# Residue-by-residue notes on a minibinder against the McjB C-terminal domain

The target is the C-terminal domain of McjB, the microcin J25-processing protein.

Target sequence: MMWRGLHRVRLLLELDRKTVGLFLEAFFYLGWARLLIALPFSKVSPSLGVHMRETSHLESKHQRQTLRCVQQAITLVSRHTLWRNPCLVKAITAVLMLKRRNIACTLYLGTAKDDEGNMIAHAWVRSGSRYITGAEEMDSFTVVGTFASEISG

Starting design, the first template: MSLREQGQAAIARIRRVLREGAPEAEFQAAGEQALRVHLKFERRERELRRAVRESGGDPADLAELREFLADFSAHQMAQIDWLMRVFRAQN

Modelled complex:
Amino acid sequence: MMWRGLHRVRLLLELDRKTVGLFLEAFFYLGWARLLIALPFSKVSPSLGVHMRETSHLESKHQRQTLRCVQQAITLVSRHTLWRNPCLVKAITAVLMLKRRNIACTLYLGTAKDDEGNMIAHAWVRSGSRYITGAEEMDSFTVVGTFASEISG
Amino acid sequence: MSLREQGQAAIARIRRVLREGAPEAEFQAAGEQALRVHLKFERRERELRRAVRESGGDPADLAELREFLADFSAHQMAQIDWLMRVFRAQN
């Protein structure tokens, strides 16, 4: 009886720490990504993945919950900042968070036209079969760049 | 048209887009052409690497191809670096 009660309290406390840690991590990387986009992309892209590559589209069931948590953390934290977090900032944040977890993902860069004919760009991230950031608009864009972040051997 | 000539044409197209600016369609077309040509270079690199490993190829040819591919990739990255201006303007 008492043993099960302590186990449940410990699980709740550990979940709270992991959740808080994940939100703090997302907040940090959102800020860091904003600094990174001010640099020449050729200096940043080596940390994001191999140019001209894509990672597997196969679902990794053991990573499913982690991917969901990363996706949710970026979505929630980015909505509650006092500043706007553009798609590229969120995409870079996703790549860096997944890289820390040794989870493979692909960064996509795409272009399209707006209603006035001007060039617009979009960035999104996929890991396996799950899109972590930017999926809502991606079908309107043509891919012009890919960066695969693979698991290091 | 040889693979090297295809690579030089793709680089020239990227350089024009970056120097003169371009409508979205031409920017996209230059990038798509570069992607297609890059994949051909990578296929050729794998063929030469295999040939050298099996003592049927010249290591100097592989090294020369790798130098060209590095320069080619730098031009593709310059185009992507230019695209970052569009991302920044969209804030």

Every effect on binding described here comes from a structure prediction model; none was measured in a laboratory.

## Helix 3 and helix 2 around F41 and M52

The first variant carries M77F, on helix 3 of the binder, and ranks worse than the starting design. M77 touches F41, S42, H51 and F147 of the target. F77 keeps all four and adds S45, yet the binder's L39 loses M52 and its D81 loses P40. The bulkier ring may disturb its neighbors more than the extra contact repays. The template stays as it was.

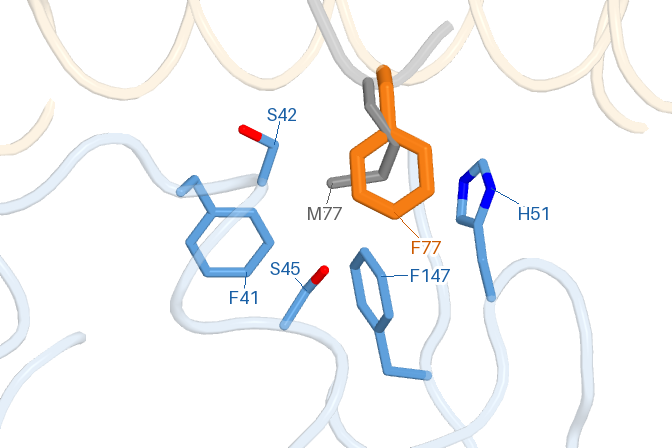
Close-up of M77F, with the old side chain gray, the new one orange, and target residues F41, S42, S45, H51 and F147 blue. Each close-up shows one of several predicted models, with close polar atoms joined by dashes; the text follows the consensus of the predictions, so the two can differ.

Next come two helix 3 replacements together, D81L and M84E, and the pair comes out behind in the prediction. In the template, D81 hydrogen-bonds to the backbone of the target's F41, while M84 rests against F41 and L88. In the variant E84 takes over that hydrogen bond, L81 touches F41 and S42, and the contact with L88 disappears. A likely cost is a charge where a greasy side chain met L88, though the pair cannot be split. The template is unchanged.

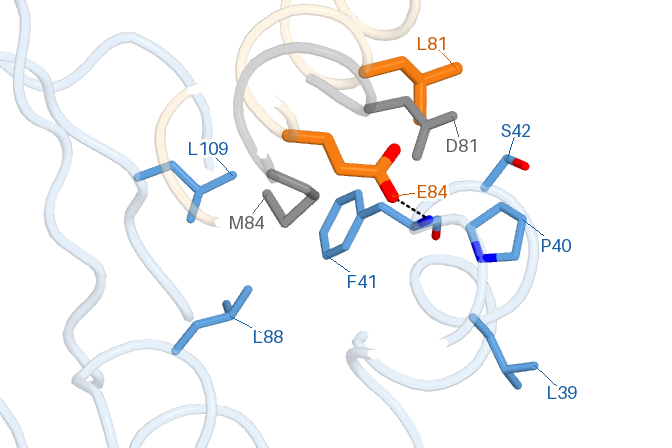
Close-up of M84E and D81L, with target residues L39, P40, F41, S42, L88 and L109.

On helix 2, H38T is predicted to impair binding. H38 lies against the target's M52, and T38 still reaches it. Around it, however, the binder's L35 and L39 both let go of M52, with L35 turning to V143 and V144. Threonine is smaller and lacks the aromatic ring, which may leave M52 less well covered. H38 stays.

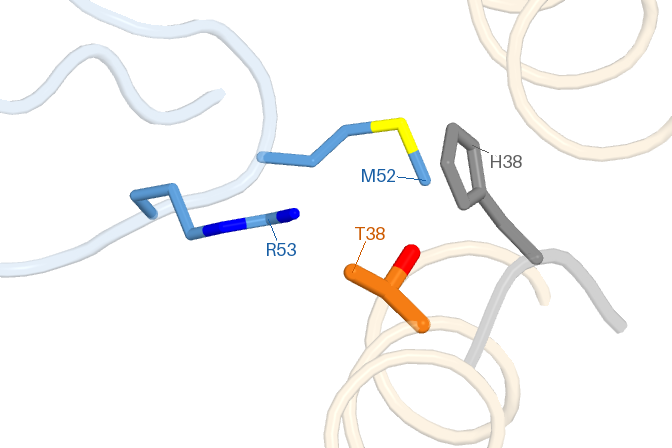
Close-up of H38T, with target residues M52 and R53.

R88K, near the end of helix 3, ranks about level with the template. R88 hydrogen-bonds to the backbone of the target's I37 and L39; K88 keeps only the bond to I37. Both side chains are positively charged and able to donate hydrogen bonds, which may be why so little changes. With no gain to carry forward, R88 remains.

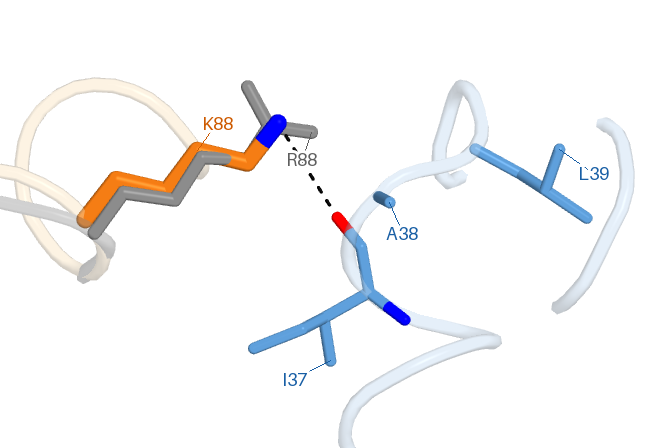
Close-up of R88K, with target residues I37, A38 and L39.

## Helix 2 along T142, K113 and V144

E32D, in the middle of helix 2, ranks better than the starting design. E32 only grazes the target's T142, and the shorter D32 has no lasting contact at all. The binder also loses a hydrogen bond from Q28 to T142 and a contact between I80 and H51. Nothing in these contacts explains the predicted gain. D32 is carried forward, and the template now includes it.

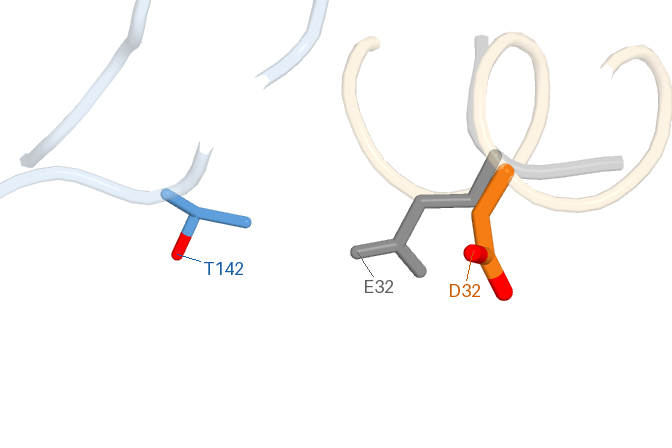
Close-up of E32D, with target residue T142.

E24Y and E42Y, both on helix 2, are tried together and rank worse than the new template. E24 touches the target's A112, K113 and M119; Y24 keeps these and adds T111. E42 forms a salt bridge with the target's R53, which Y42 merely touches. Two acids near basic residues are gone, a plausible reason for the predicted loss despite the added contact. Neither replacement can be blamed alone, and both glutamates return.

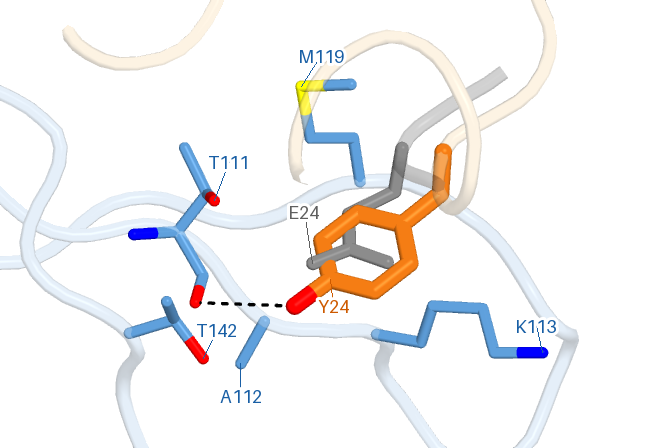
Close-up of E24Y, with target residues T111, A112, K113, M119 and T142.

Q79F, on helix 3, falls behind the template in the prediction. Q79 has no lasting contact with the target here, and F79 gains only a faint one with V144. Meanwhile the binder's E24 loses A112, F27 loses T111, and Q28 trades T142 for T111. The large ring seems to find too little surface to justify its bulk. Q79 is retained.

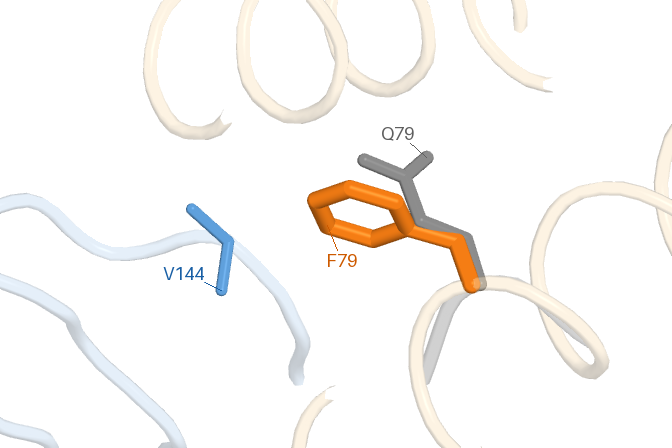
Close-up of Q79F, with target residue V144.

The pair E24L and E42K returns to the two helix 2 acids and again comes with a predicted loss. L24 still meets the target's A112, K113 and M119, so the contacts at that site survive without the negative charge. K42 puts a positive charge close to R53, where E42 made a salt bridge. Like charges repel, which probably contributes, but the two effects are not separated. The template keeps both glutamates.

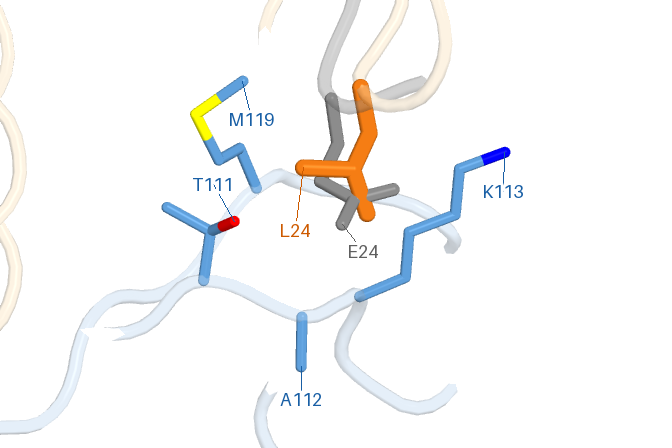
Close-up of E24L, with target residues T111, A112, K113 and M119.

## The F87 site near C87, L109 and H122

H38R on helix 2 is combined with F87L near the end of helix 3, and the variant ranks worse. R38 still touches the target's M52. At the other site, F87 reaches C87, L88, L109, A121, H122 and A123 of the target, whereas L87 meets only A121 and H122. The smaller, non-aromatic side chain probably fills less of this site, although H38R may also contribute. Neither replacement is kept.

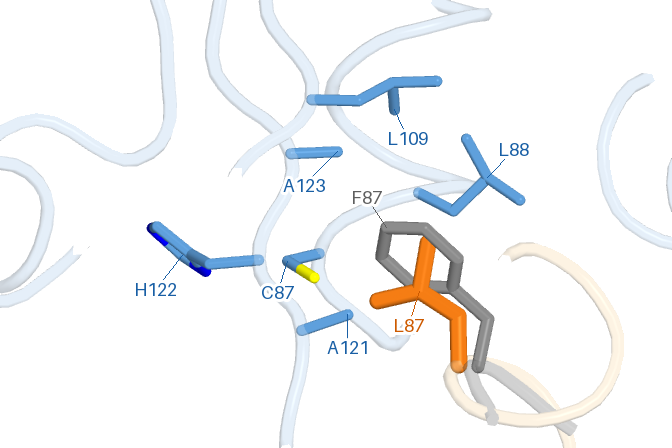
Close-up of F87L, with target residues C87, L88, L109, A121, H122 and A123.

F87L appears again, now with Q76L on the same helix, and this variant ranks far worse. The model no longer settles on a reliable placement of the binder, so there are no new contacts to compare. In the template, Q76 lightly touches H51 and M52, and F87 holds its six target residues. Losing the aromatic ring could matter, as could swapping a polar side chain for a greasy one beside H51. The template stands.

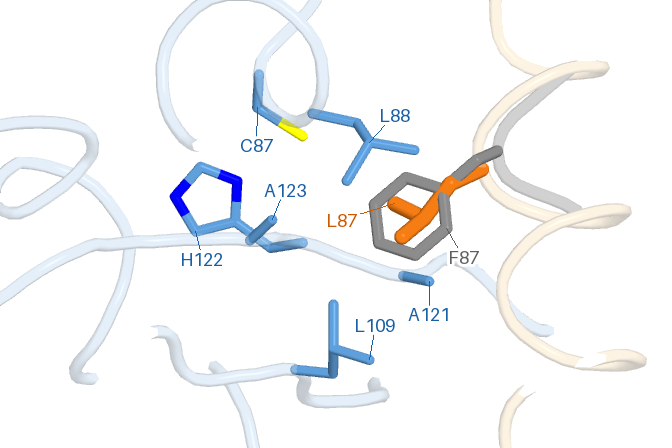
Close-up of F87L in the variant that also carries Q76L, with target residues C87, L88, L109, A121, H122 and A123.

F87M tests this position alone, and it is far behind the template in the prediction. M87 keeps five of the six contacts, losing only L109. Nearby, though, the binder's V86 loses M119, I120 and A121. Methionine is greasy but not aromatic, so the flat ring itself may be what this site rewards. F87 stays.

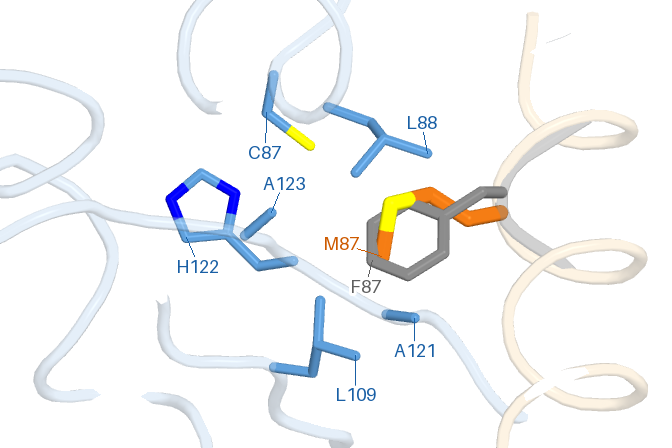
Close-up of F87M, with target residues C87, L88, L109, A121, H122 and A123.

## Across the strands, from K113 to F41 and H51

E24R on helix 2 and V86A on helix 3 together give a variant that ranks far worse. The predicted placement is again too uncertain to read contacts from. In the template, E24 sits by the target's K113, and V86 touches M119, I120 and A121. Arginine would bring a positive charge toward K113, a plausible source of trouble, but the smaller A86 could also be at fault. Both original residues return.

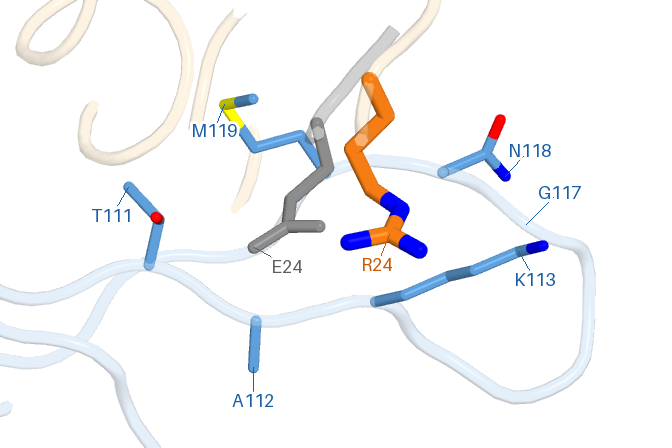
Close-up of E24R, with target residues T111, A112, K113, G117, N118 and M119.

D32E, which restores the starting residue on helix 2, is joined by Q79F on helix 3, and the variant is predicted to bind less well than the template. E32 now touches the target's T142 and F79 touches V144, while the binder's E24 loses A112 and L83 loses A121. Q79F alone also ranked worse, so its bulk may account for some of the drop; the share due to E32 is unknown. D32 and Q79 remain.

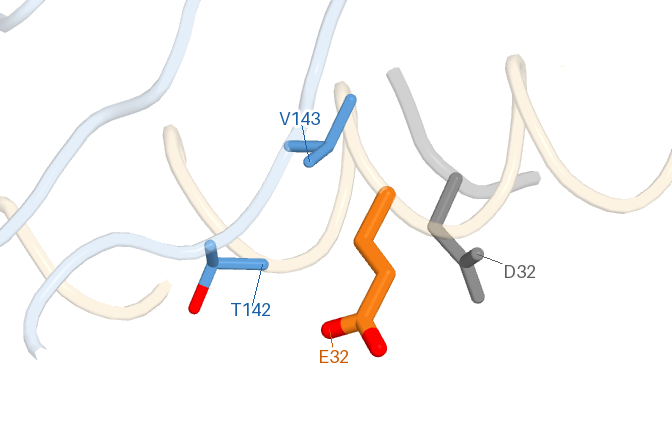
Close-up of D32E, with target residues T142 and V143.

E24R is next paired with D81N on helix 3, and the result is a large predicted loss. R24 keeps M119 but no longer touches A112 or K113 on the target. N81 shifts its hydrogen bond from the backbone of F41 to that of S42. Repulsion between R24 and K113 would fit the lost contact, though the loss of D81's charge cannot be excluded. The template is unaltered.

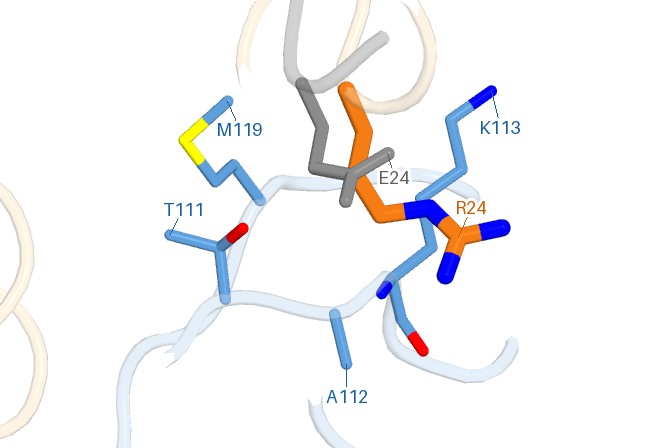
Close-up of E24R in the variant that also carries D81N, with target residues T111, A112, K113 and M119.

Q76T and W82M, both on helix 3, rank worse as a pair. T76 does well on paper, with a hydrogen bond to the target's H51 and a contact with M52. W82, however, touches M119, and M82 has no lasting contact. Losing a large aromatic side chain there is the likelier cost, but the pair leaves this unproven. Q76 and W82 are kept.

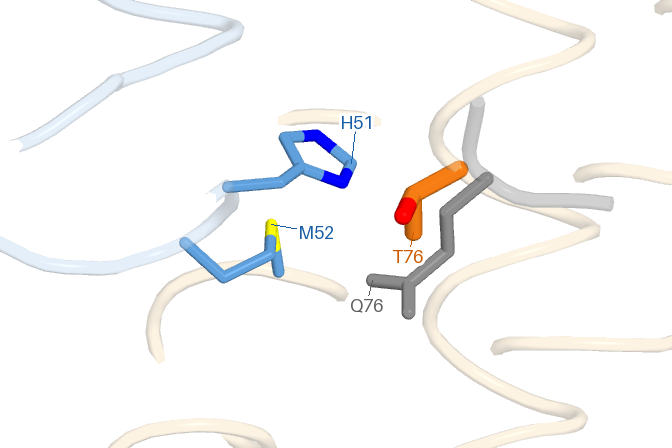
Close-up of Q76T, with target residues H51 and M52.

## The start of helix 3 beside H51 and M52

A63E and F72Y, both on helix 3, enter together, and the variant ranks far better than the template. E63 has no lasting contact with the target, nor did A63. Y72 touches M52, which F72 did not. The whole binder also shifts: D32 forms a salt bridge with K113, Q28 reaches N118 and the backbone of M119, and E24 leaves A112, K113 and M119. The new pairing of opposite charges may help, but the gain cannot be assigned to either replacement. Both are carried forward.

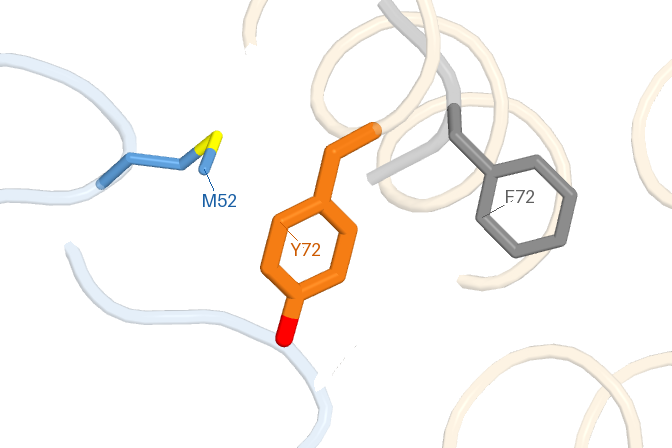
Close-up of F72Y, with the old binder laid onto the new pose and target residue M52.

S73H, one position along helix 3, ranks far worse than this new template. S73 hydrogen-bonds to the target's H51, and H73 does too. What changes lies elsewhere: D32 loses its salt bridge with K113, Q28 loses N118 and M119, and E24 returns to A112 and K113. The much larger histidine may not fit the shifted pose. S73 stays.

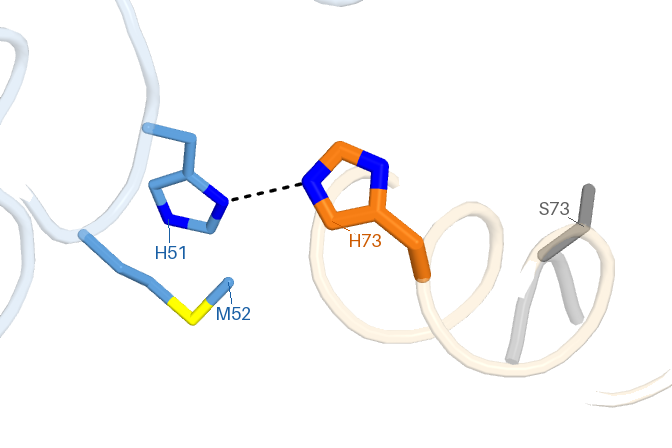
Close-up of S73H, with the old binder laid onto the new pose and target residues H51 and M52.

## What this target wants from a binder

The best design overall is the starting sequence with E32D, A63E and F72Y, predicted to be far better than the start.

Final design: MSLREQGQAAIARIRRVLREGAPEAEFQAAGDQALRVHLKFERRERELRRAVRESGGDPADLEELREFLADYSAHQMAQIDWLMRVFRAQN

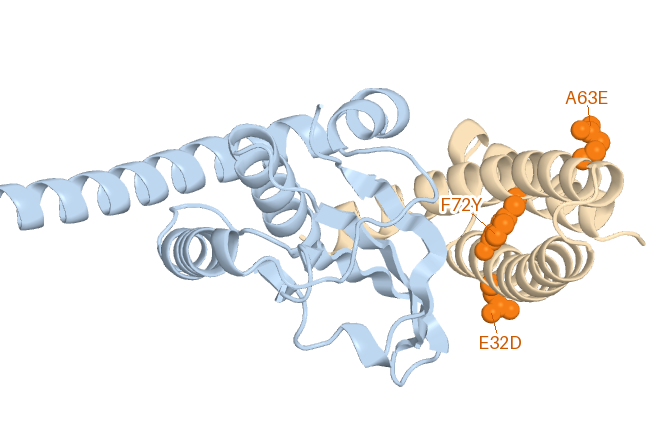
The whole final complex, with the target pale blue, the binder pale orange, and the side chains that differ from the start shown as orange spheres.

The predictions favor an aromatic side chain at binder position 87, against the target's C87, L88, L109, A121, H122 and A123. Methionine alone fails there by a wide margin, and leucine does poorly in both pairs. Beside it, V86 and M84 supply greasy contacts, and R88 holds the backbone of I37 and L39; lysine is a near equal at 88.

Near H51 and M52, the favored design has small S73, polar Q76 and aromatic Y72. Histidine at 73 is best avoided, as is phenylalanine at 77. H38 outranks threonine and, in the final pose, hydrogen-bonds to the backbone of V143.

Along K113, an acid suits helix 2. D32 pairs with K113 in the final pose, although its first gain came without a contact to explain it. Every replacement of E24 removed its negative charge and ranked worse, but always alongside a second replacement, and E24 no longer touches K113 in the final design. Likewise, the predictions give no support for losing the acid at 42 near R53. At 79, glutamine is favored over bulky phenylalanine.

The credit shared by A63E and F72Y remains open, since neither is tried alone.